# Design review: a nanobody against a flagellar brake protein

The target was a flagellar brake protein from Bacillaceae, possibly a single domain of it.

Target sequence: MIRIQRREYVRVDTTLDVAVHPLENEFLPFSAVTADISAGGAAILIPNSTQLSQDQELVIWFSLPFQDENIDYIKVEAKILRLIPAENVRFYKVPLQFKNIDELTRQKLIRFCFQQQIQMRRKGLMAE

Starting nanobody (VHH) sequence: EVQLVESGGGLVQAGGSLRLSCVASGINARLGFAAWYRQPPGNERDWVATILGSLTSYADSVKGRFTVSRDNAKNTLYLQMNSLEPEDTATYYCWDGIKNIWGQGTLVTVSS

Folding the sequences together gives this model.
Amino acid sequence: MIRIQRREYVRVDTTLDVAVHPLENEFLPFSAVTADISAGGAAILIPNSTQLSQDQELVIWFSLPFQDENIDYIKVEAKILRLIPAENVRFYKVPLQFKNIDELTRQKLIRFCFQQQIQMRRKGLMAE
Amino acid sequence: EVQLVESGGGLVQAGGSLRLSCVASGINARLGFAAWYRQPPGNERDWVATILGSLTSYADSVKGRFTVSRDNAKNTLYLQMNSLEPEDTATYYCWDGIKNIWGQGTLVTVSS
């Protein structure tokens, strides 16, 4: 029996400003930042005063700046996987799984993450 | 400090139109990520429309009737509201999604 490995999306550590909206008016929108992102999800930093819960669904909006000065704009539904308290207890690190993402939006994320990975490799080589 | 000030609300007959404005003022006043919300009397705030760059999105109840736009030179967010219905009666608020600040609101009353 041949085992088929699942595809994994490249994940990059990058800080992007995001706006977080409720799916169905459960909370007022707020701003956050990413700790990392991939075509399958992101981790965002949320103040510890939040009333969000595991498995809660929400919408995030953000920009993907590219090196050629092009910007792609993303709106995506996501599910909270868990809330991880930071040691300073002012923030949660909140991994999100993207849901119902269309093919065009996923390709934008794949392209962005690939370019970020290349940029990180070039910086490493140039440091020599 | 940045302030958001909505204007353009008022009393309008059903079927009419209004254009709301939200002006961002103060040091580093710049609308990058913005949305309109509305609060009907006695209810919670409901999302109306969002704009980020060229990307816009609308609540189903306003699609085809409302248009969000932005004039970056004036730091102004607009909401063009056409074919107004009594159910559109609410206080309308603008929100800056980067700075996480709200305006004070402008009242729209749609009479039948």

The site lay mostly on the target's strands. Target Trp61 and Tyr73 offered aromatic surface beside Lys75 and met the binder's CDR2, while target Ala19, His21, Pro29, Phe30 and Ser31 met CDR3. CDR1 touched both patches, and framework residues reached the target's loop at Asn25, Leu28 and Pro29.

All structures and binding outcomes here were computed, not measured. Residues are numbered sequentially along each chain, without an antibody numbering scheme. Each design was compared with its parent, the best design up to that point.

## Trp95Met

Trp95Met was worth a look, because it greatly impaired predicted binding. In the parent, this CDR3 tryptophan lay against target Ala19, His21, Pro29 and Phe30. The methionine variant could not be placed reliably on the target, perhaps because a narrow, flexible chain could not cover the same surface as a broad indole ring. Trp95 was kept.

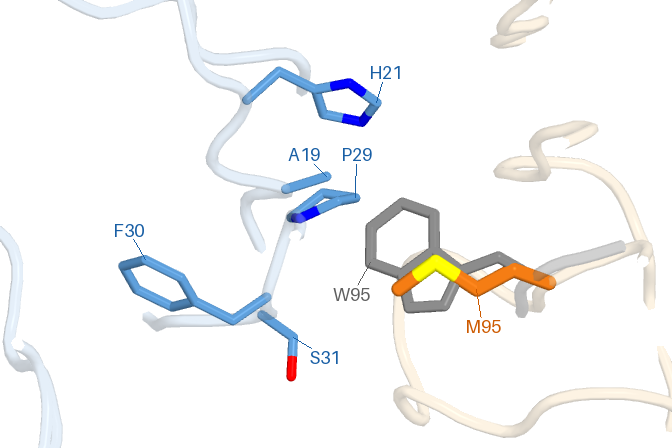
Trp95Met is shown near target Ala19, His21, Pro29 and Phe30, with the old side chain gray, the new one orange and the target's residues blue. The close-ups each come from a single predicted structure, whose polar contacts are dashed; the discussion ignores those that don't recur across predictions.

## Gly97Arg

With Gly97Arg, modelled binding appeared sharply diminished. Gly97 in CDR3 had made a backbone hydrogen bond to target Ser31, and the variant had no dependable binding arrangement. Glycine lets a backbone approach a strand closely, so arginine may have crowded that approach. The parent stood.

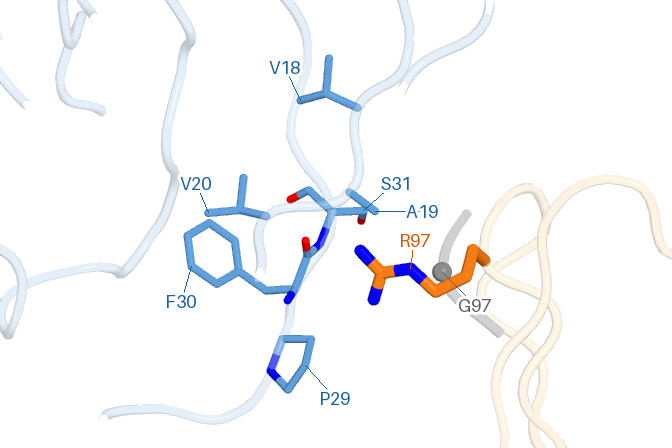
Gly97Arg is shown with target Val18, Ala19, Phe30 and Ser31.

## Thr50Ile + Leu52Phe

The Thr50Ile + Leu52Phe variant was predicted to be a weaker binder than its parent. Both original CDR2 residues had rested on target Trp61, and Leu52 also reached target Phe62 and Tyr73. Added bulk or the loss of threonine's hydroxyl could have disturbed the fit, but the variant's placement was uncertain and neither substitution was tested alone. Neither was retained.

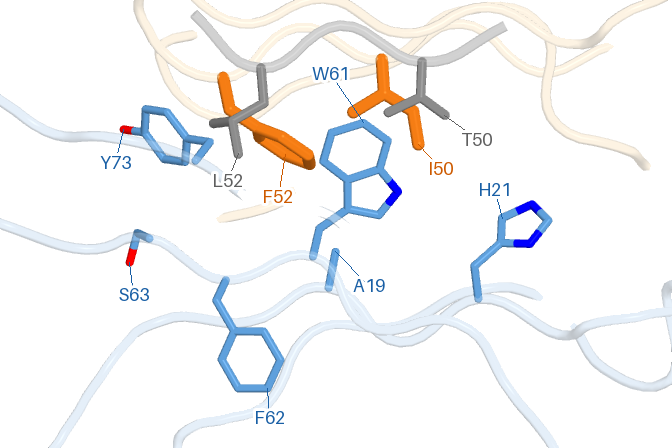
Thr50Ile + Leu52Phe is shown with target His21, Trp61, Phe62 and Tyr73.

## Leu52Val

Leu52Val merited attention, because it severely weakened computed binding. The binder's leucine had contacted target Trp61, Phe62 and Tyr73, whereas valine yielded no trustworthy complex. Valine branches right beside the backbone, which may have constrained CDR2 unfavorably, although the contacts did not establish a cause. The substitution was dropped.

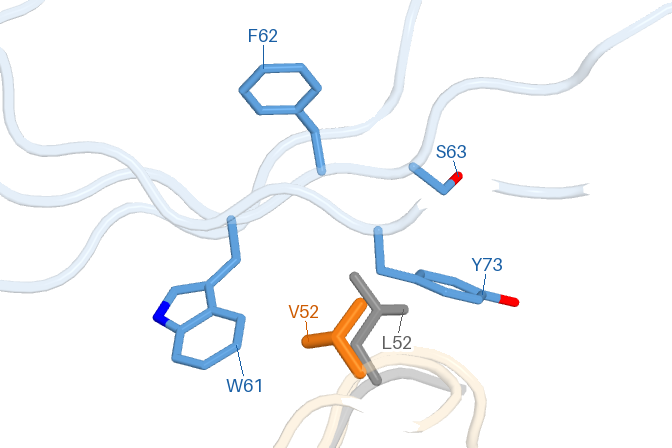
Leu52Val is shown with target Trp61, Phe62, Ser63 and Tyr73.

## Leu55Asp + Ser57Asn

In the presence of Leu55Asp + Ser57Asn, predicted binding appeared much reduced. Leu55 in CDR2 had nestled among target Trp61, Tyr73, Ile74 and Lys75, while binder Ser57 touched that tryptophan and hydrogen-bonded to the lysine. No reliable complex emerged. Putting a carboxylate on a largely nonpolar patch was a plausible cost, though asparagine may also have contributed. The parent was kept.

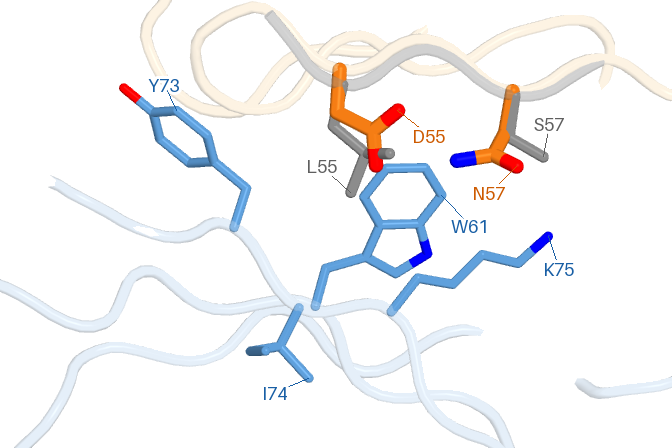
Leu55Asp + Ser57Asn is laid onto the parent's pose beside target Trp61, Tyr73, Ile74 and Lys75.

## Leu55Arg + Asn100His

Built from the same parent, Leu55Arg + Asn100His was by far the weaker binder in the predictions. Binder Leu55 again gave way to a charged residue, while Asn100 in CDR3 had only grazed target Pro29, Phe30 and Ser31. The variant's position was unresolved, and it was set aside. Losses with both charges suggested that position 55 needed hydrophobic packing, although each came with a second substitution.

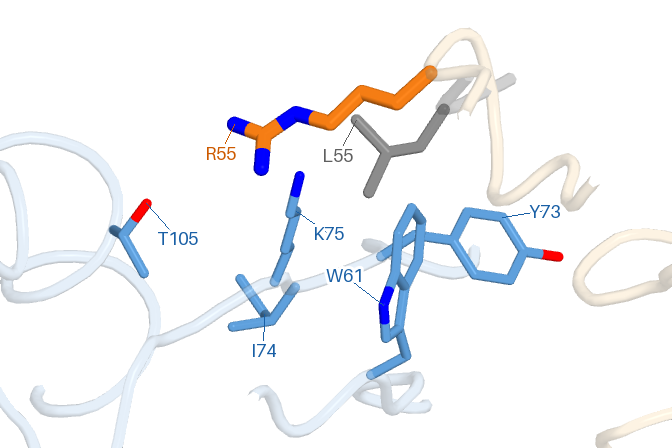
Leu55Arg is shown with target Trp61, Tyr73, Ile74 and Lys75.

## Thr56Tyr + Ser57Asp

Thr56Tyr + Ser57Asp was worth a look, because it improved predicted binding. Binder residue 57 stayed against target Trp61, and its hydrogen bond to target Lys75 became a salt bridge. Binder residue 56 only brushed that tryptophan, before and after. Elsewhere, framework Trp47 gained a backbone hydrogen bond to target Asn25.

Pairing a carboxylate with the lysine's positive charge was the likeliest explanation, but the two substitutions were not separated. Both were carried forward.

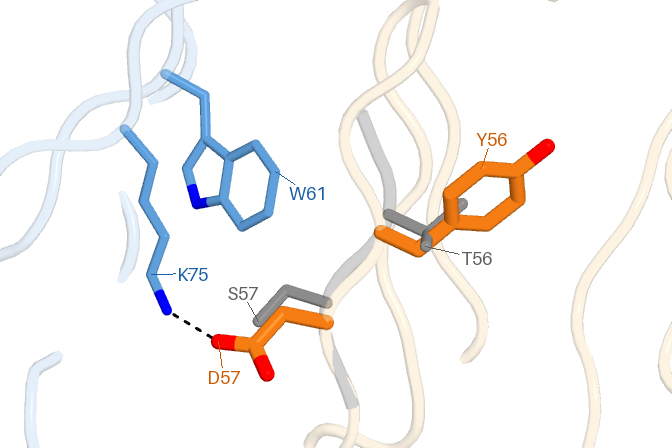
Thr56Tyr + Ser57Asp is shown with target Trp61 and Lys75.

## Asp57Ser + Gly97Pro

With Asp57Ser + Gly97Pro, computed binding fell far below that of the new parent. The pair removed the binder's charge opposite target Lys75 and altered the backbone that had bonded to target Ser31. Proline lacks an amide hydrogen and restricts backbone angles, so either change could explain why no convincing complex was found. Both were discarded.

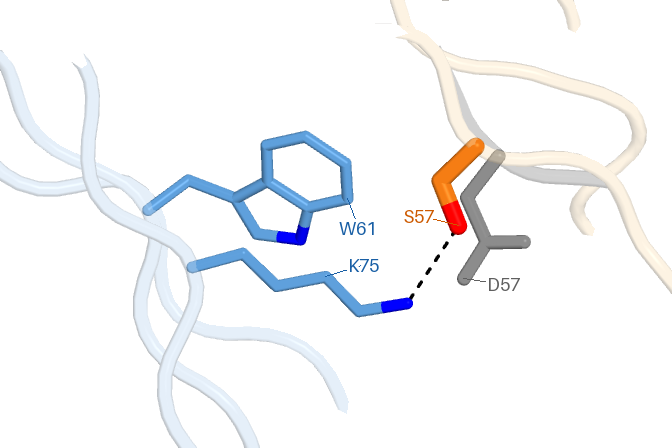
Asp57Ser is shown with target Trp61 and Lys75.

## Leu52Gly

The Leu52Gly variant was predicted to be a stronger binder than its parent. Glycine gave up leucine's packing against target Trp61, Phe62 and Tyr73, keeping only a faint touch on the tyrosine. However, Phe33 in CDR1 left target Ala19 and gained target Ser63 and Tyr73, and binder Thr50 formed a hydrogen bond to target His21.

Since valine had done so poorly here, a smaller side chain was not enough. Glycine may have supplied both the room and the backbone freedom for its neighbors to settle differently. This design became the parent.

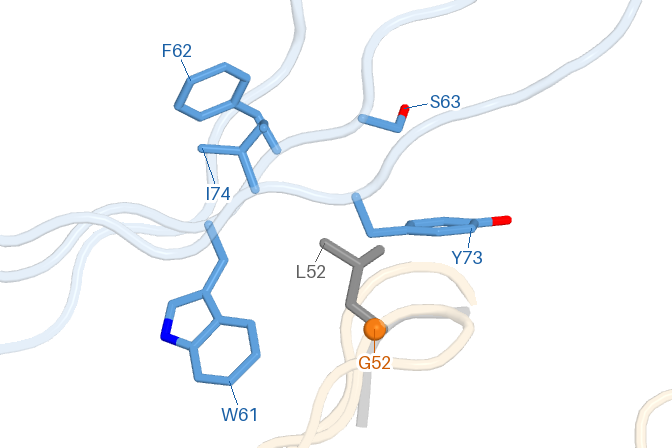
Leu52Gly is shown with target Trp61, Phe62, Ser63 and Tyr73.

## Ala35Thr + Asn100Gln

Ala35Thr + Asn100Gln deserved notice, because it greatly impaired modelled binding. In the parent, Ala35 in CDR1 just reached target His21, and binder Asn100 now sat against target Ser31. Both replacements were larger and may have crowded the interface, but the variant's placement was too uncertain to tell. Neither was kept.

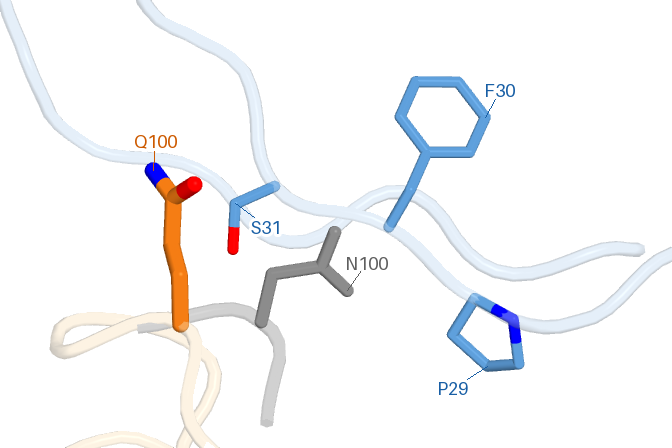
Asn100Gln is shown with target Pro29, Phe30 and Ser31.

## Gly53Ile + Gly97Arg

In the presence of Gly53Ile + Gly97Arg, predicted binding appeared heavily diminished. Binder Gly53 had skimmed target Tyr73, and binder Gly97 still bonded to target Ser31. The variant lacked a credible pose and was dropped. Gly97Arg alone had already caused a large loss, so this design revealed little about isoleucine at 53.

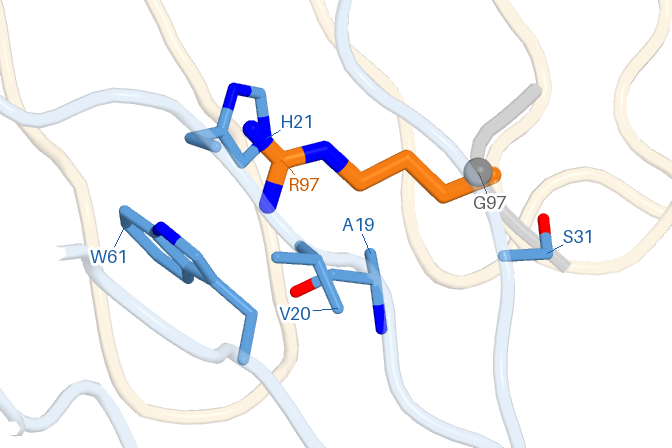
Gly97Arg is laid onto the parent's pose near target Ala19, His21, Ser31 and Trp61.

## Gly97His

The Gly97His variant was a much weaker binder than the parent by computation. With no reliable complex, the fate of the backbone bond to target Ser31 was unknown. Histidine and arginine had now each done badly alone, suggesting that this CDR3 position depended on glycine's small size or unusual backbone angles. Gly97 stayed.

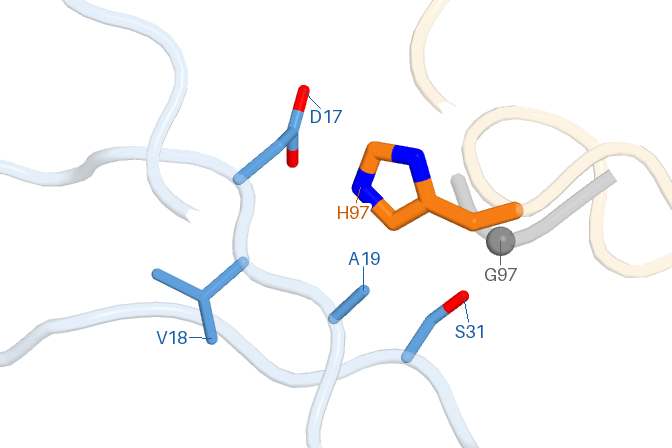
Gly97His is shown with target Asp17, Val18, Ala19 and Ser31.

## Trp95Gln + Ile98Leu

Trp95Gln + Ile98Leu was of interest, because it sharply lowered expected binding. Binder Trp95 had covered the patch around target His21 and Pro29, and binder Ile98 had leaned on target Asp17. The variant could not be positioned with confidence and was not retained. Given the methionine result, losing the indole was the likelier cause, though leucine's share was unknown.

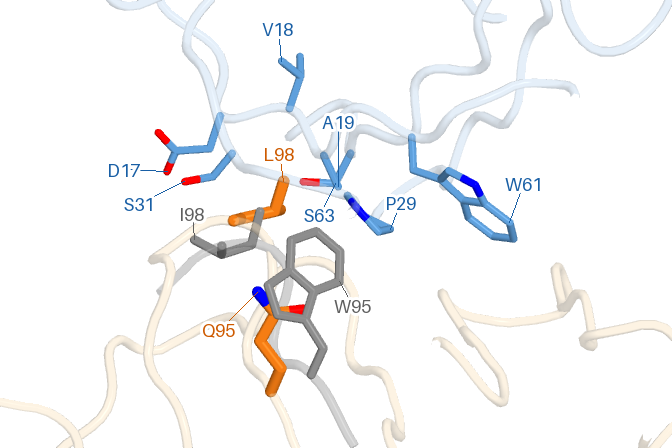
Trp95Gln + Ile98Leu is shown with target Asp17, Ala19, Pro29 and Ser31.

## Leu55Gly + Asn100Gly

With Leu55Gly + Asn100Gly, modelled binding appeared far weaker. The substitutions removed the binder side chains that had met the patch around target Tyr73 and Ile74 and, separately, target Ser31. No dependable pose remained. Lost packing and looser loops were both plausible reasons, and the parent stood.

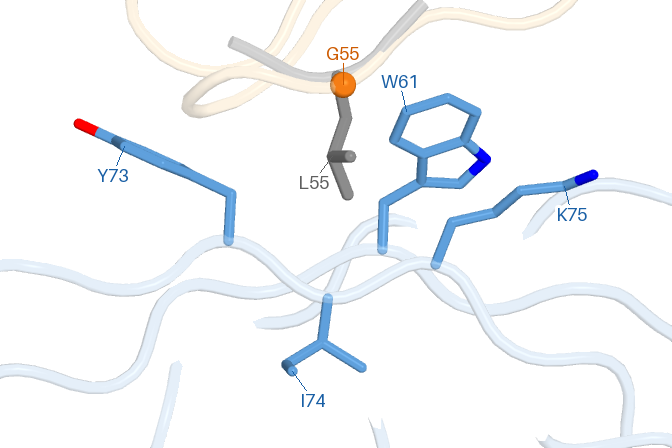
Leu55Gly is laid onto the parent's pose beside target Trp61, Tyr73, Ile74 and Lys75.

## Phe33Ile + Asn100Leu

The Phe33Ile + Asn100Leu variant was predicted to be much the weaker binder. Binder Ile33 kept phenylalanine's contacts with target Trp61 and Tyr73 but exchanged target Phe62 and Ser63 for Ala19. Binder residue 100 moved from target Ser31 to Phe30. The hydrogen bonds from binder Trp47 to target Asn25 and from binder Thr50 to target His21 both disappeared, suggesting a wider shift in how the nanobody sat. The pair was rejected.

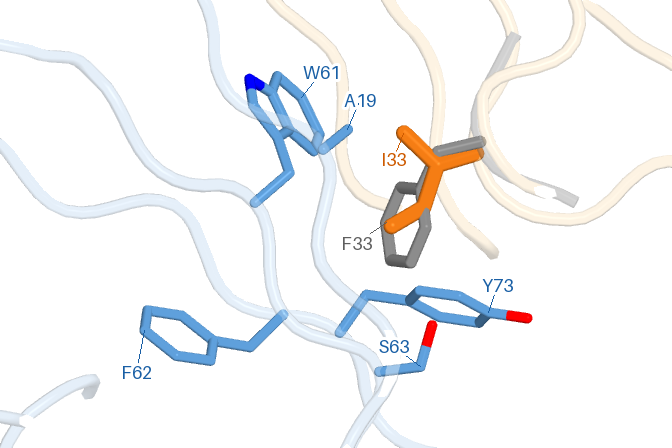
Phe33Ile is shown with target Ala19, Trp61, Ser63 and Tyr73.

## Gly53Asn + Trp95Asp

Gly53Asn + Trp95Asp merited a look, because it severely impaired computed binding. Binder Gly53 had made only slight contact with target Tyr73, whereas aspartate at 95 put a short, charged group where the indole had covered target Ala19, His21, Pro29 and Phe30. That probably dominated, in line with the other tryptophan replacements, but the complex was too uncertain to confirm it. The parent remained.

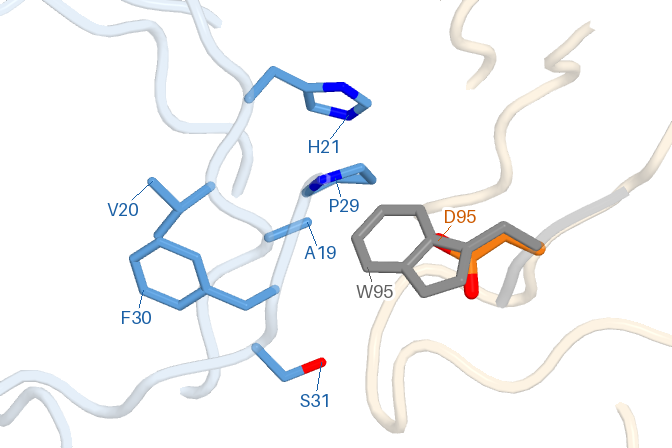
Trp95Asp is laid onto the parent's pose near target Ala19, His21, Pro29 and Phe30.

## Phe33Pro + Asn100Ser

In the presence of Phe33Pro + Asn100Ser, predicted binding appeared enhanced. Binder Pro33 lay against target Ala19 and Trp61, giving up target Phe62, Ser63 and Tyr73. Binder Ser100 only skirted target Pro29, Phe30 and Ser31, where asparagine had pressed on Ser31, and binder Leu55 lost its packing against target Trp61.

These contacts did not explain the gain. Proline may have stiffened CDR1, or serine may have eased crowding beside CDR3. Both substitutions were carried forward.

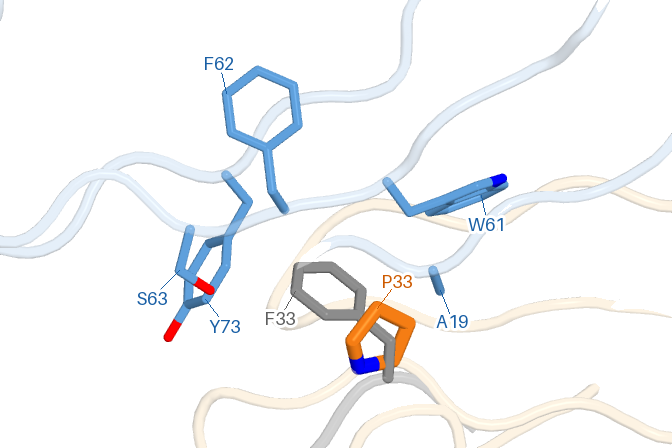
Phe33Pro is shown with target Ala19, Trp61, Ser63 and Tyr73.

## Pro33Ile

Built from the new parent, Pro33Ile was predicted to bind about as well. Binder Ile33 kept target Ala19 and Trp61 and added Tyr73. Binder Leu55 traded target Tyr73 for Trp61, binder Ile98 gained a backbone hydrogen bond to target Ser31, and binder Trp102 lost target Leu28. The changes apparently balanced, and Pro33 was kept.

Proline was therefore not essential. This design also differed from the poorly performing Phe33Ile + Asn100Leu design only at position 100, so the predictions favored serine over leucine there, at least alongside Ile33.

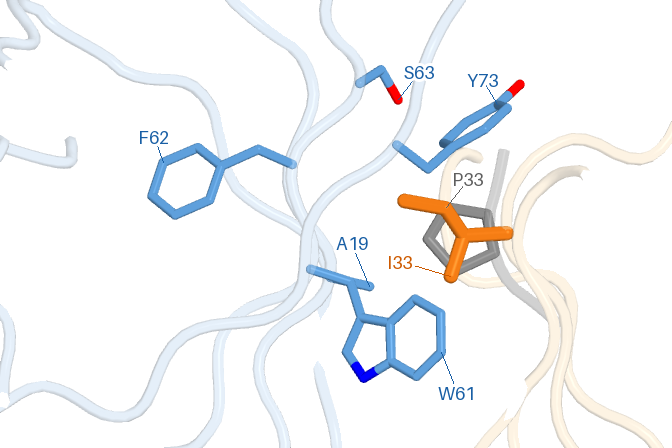
Pro33Ile is shown with target Ala19, Trp61, Ser63 and Tyr73.

## Phe33Pro + Leu52Gly + Thr56Tyr + Ser57Asp + Asn100Ser

The best design carried these five substitutions. Its interface was modelled with confidence, and its predicted binding was far better than that of the starting nanobody.

Final sequence: EVQLVESGGGLVQAGGSLRLSCVASGINARLGPAAWYRQPPGNERDWVATIGGSLYDYADSVKGRFTVSRDNAKNTLYLQMNSLEPEDTATYYCWDGIKSIWGQGTLVTVSS

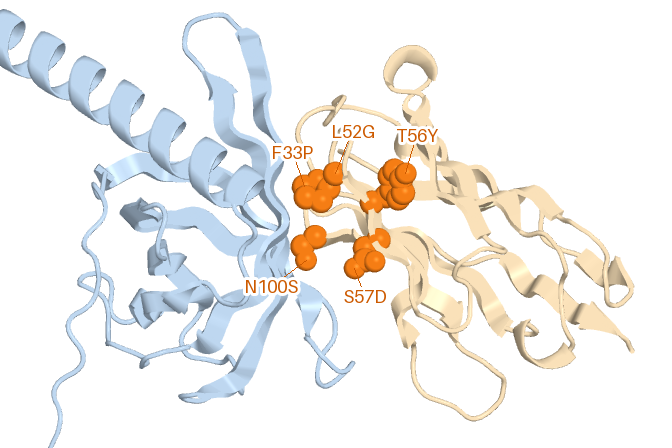
The whole final complex is shown with the target pale blue, the binder pale orange and the side chains that differ from the start as orange spheres.

## What this target wants from a binder

In CDR3, the predictions favored tryptophan at 95, spanning target Ala19, His21, Pro29 and Phe30, and glycine at 97, with its backbone bonded to target Ser31. In CDR2, they favored hydrophobic Leu55 against target Tyr73, Ile74 and Lys75, and acidic Asp57 opposite that lysine, although the evidence for both came from paired substitutions. Glycine was preferred at binder position 52 despite offering almost no contact. With a small serine at 100, either proline or isoleucine at 33 served against target Ala19 and Trp61.

In the final model, binder Tyr37 and Thr50 also hydrogen-bonded to target His21, binder Leu31 met target Ser63 and Ile71, and binder Ile98 rested on target Asp17. Framework Arg45, Trp47 and Trp102 held the target's loop. None of these positions was tested alone.

The predictions argued against replacing binder Trp95 or Gly97, against valine at 52 and leucine at 100, and, less directly, against a charged residue or glycine at 55. Overall, they favored keeping the large nonpolar anchors, with small residues near them and a negative charge facing target Lys75.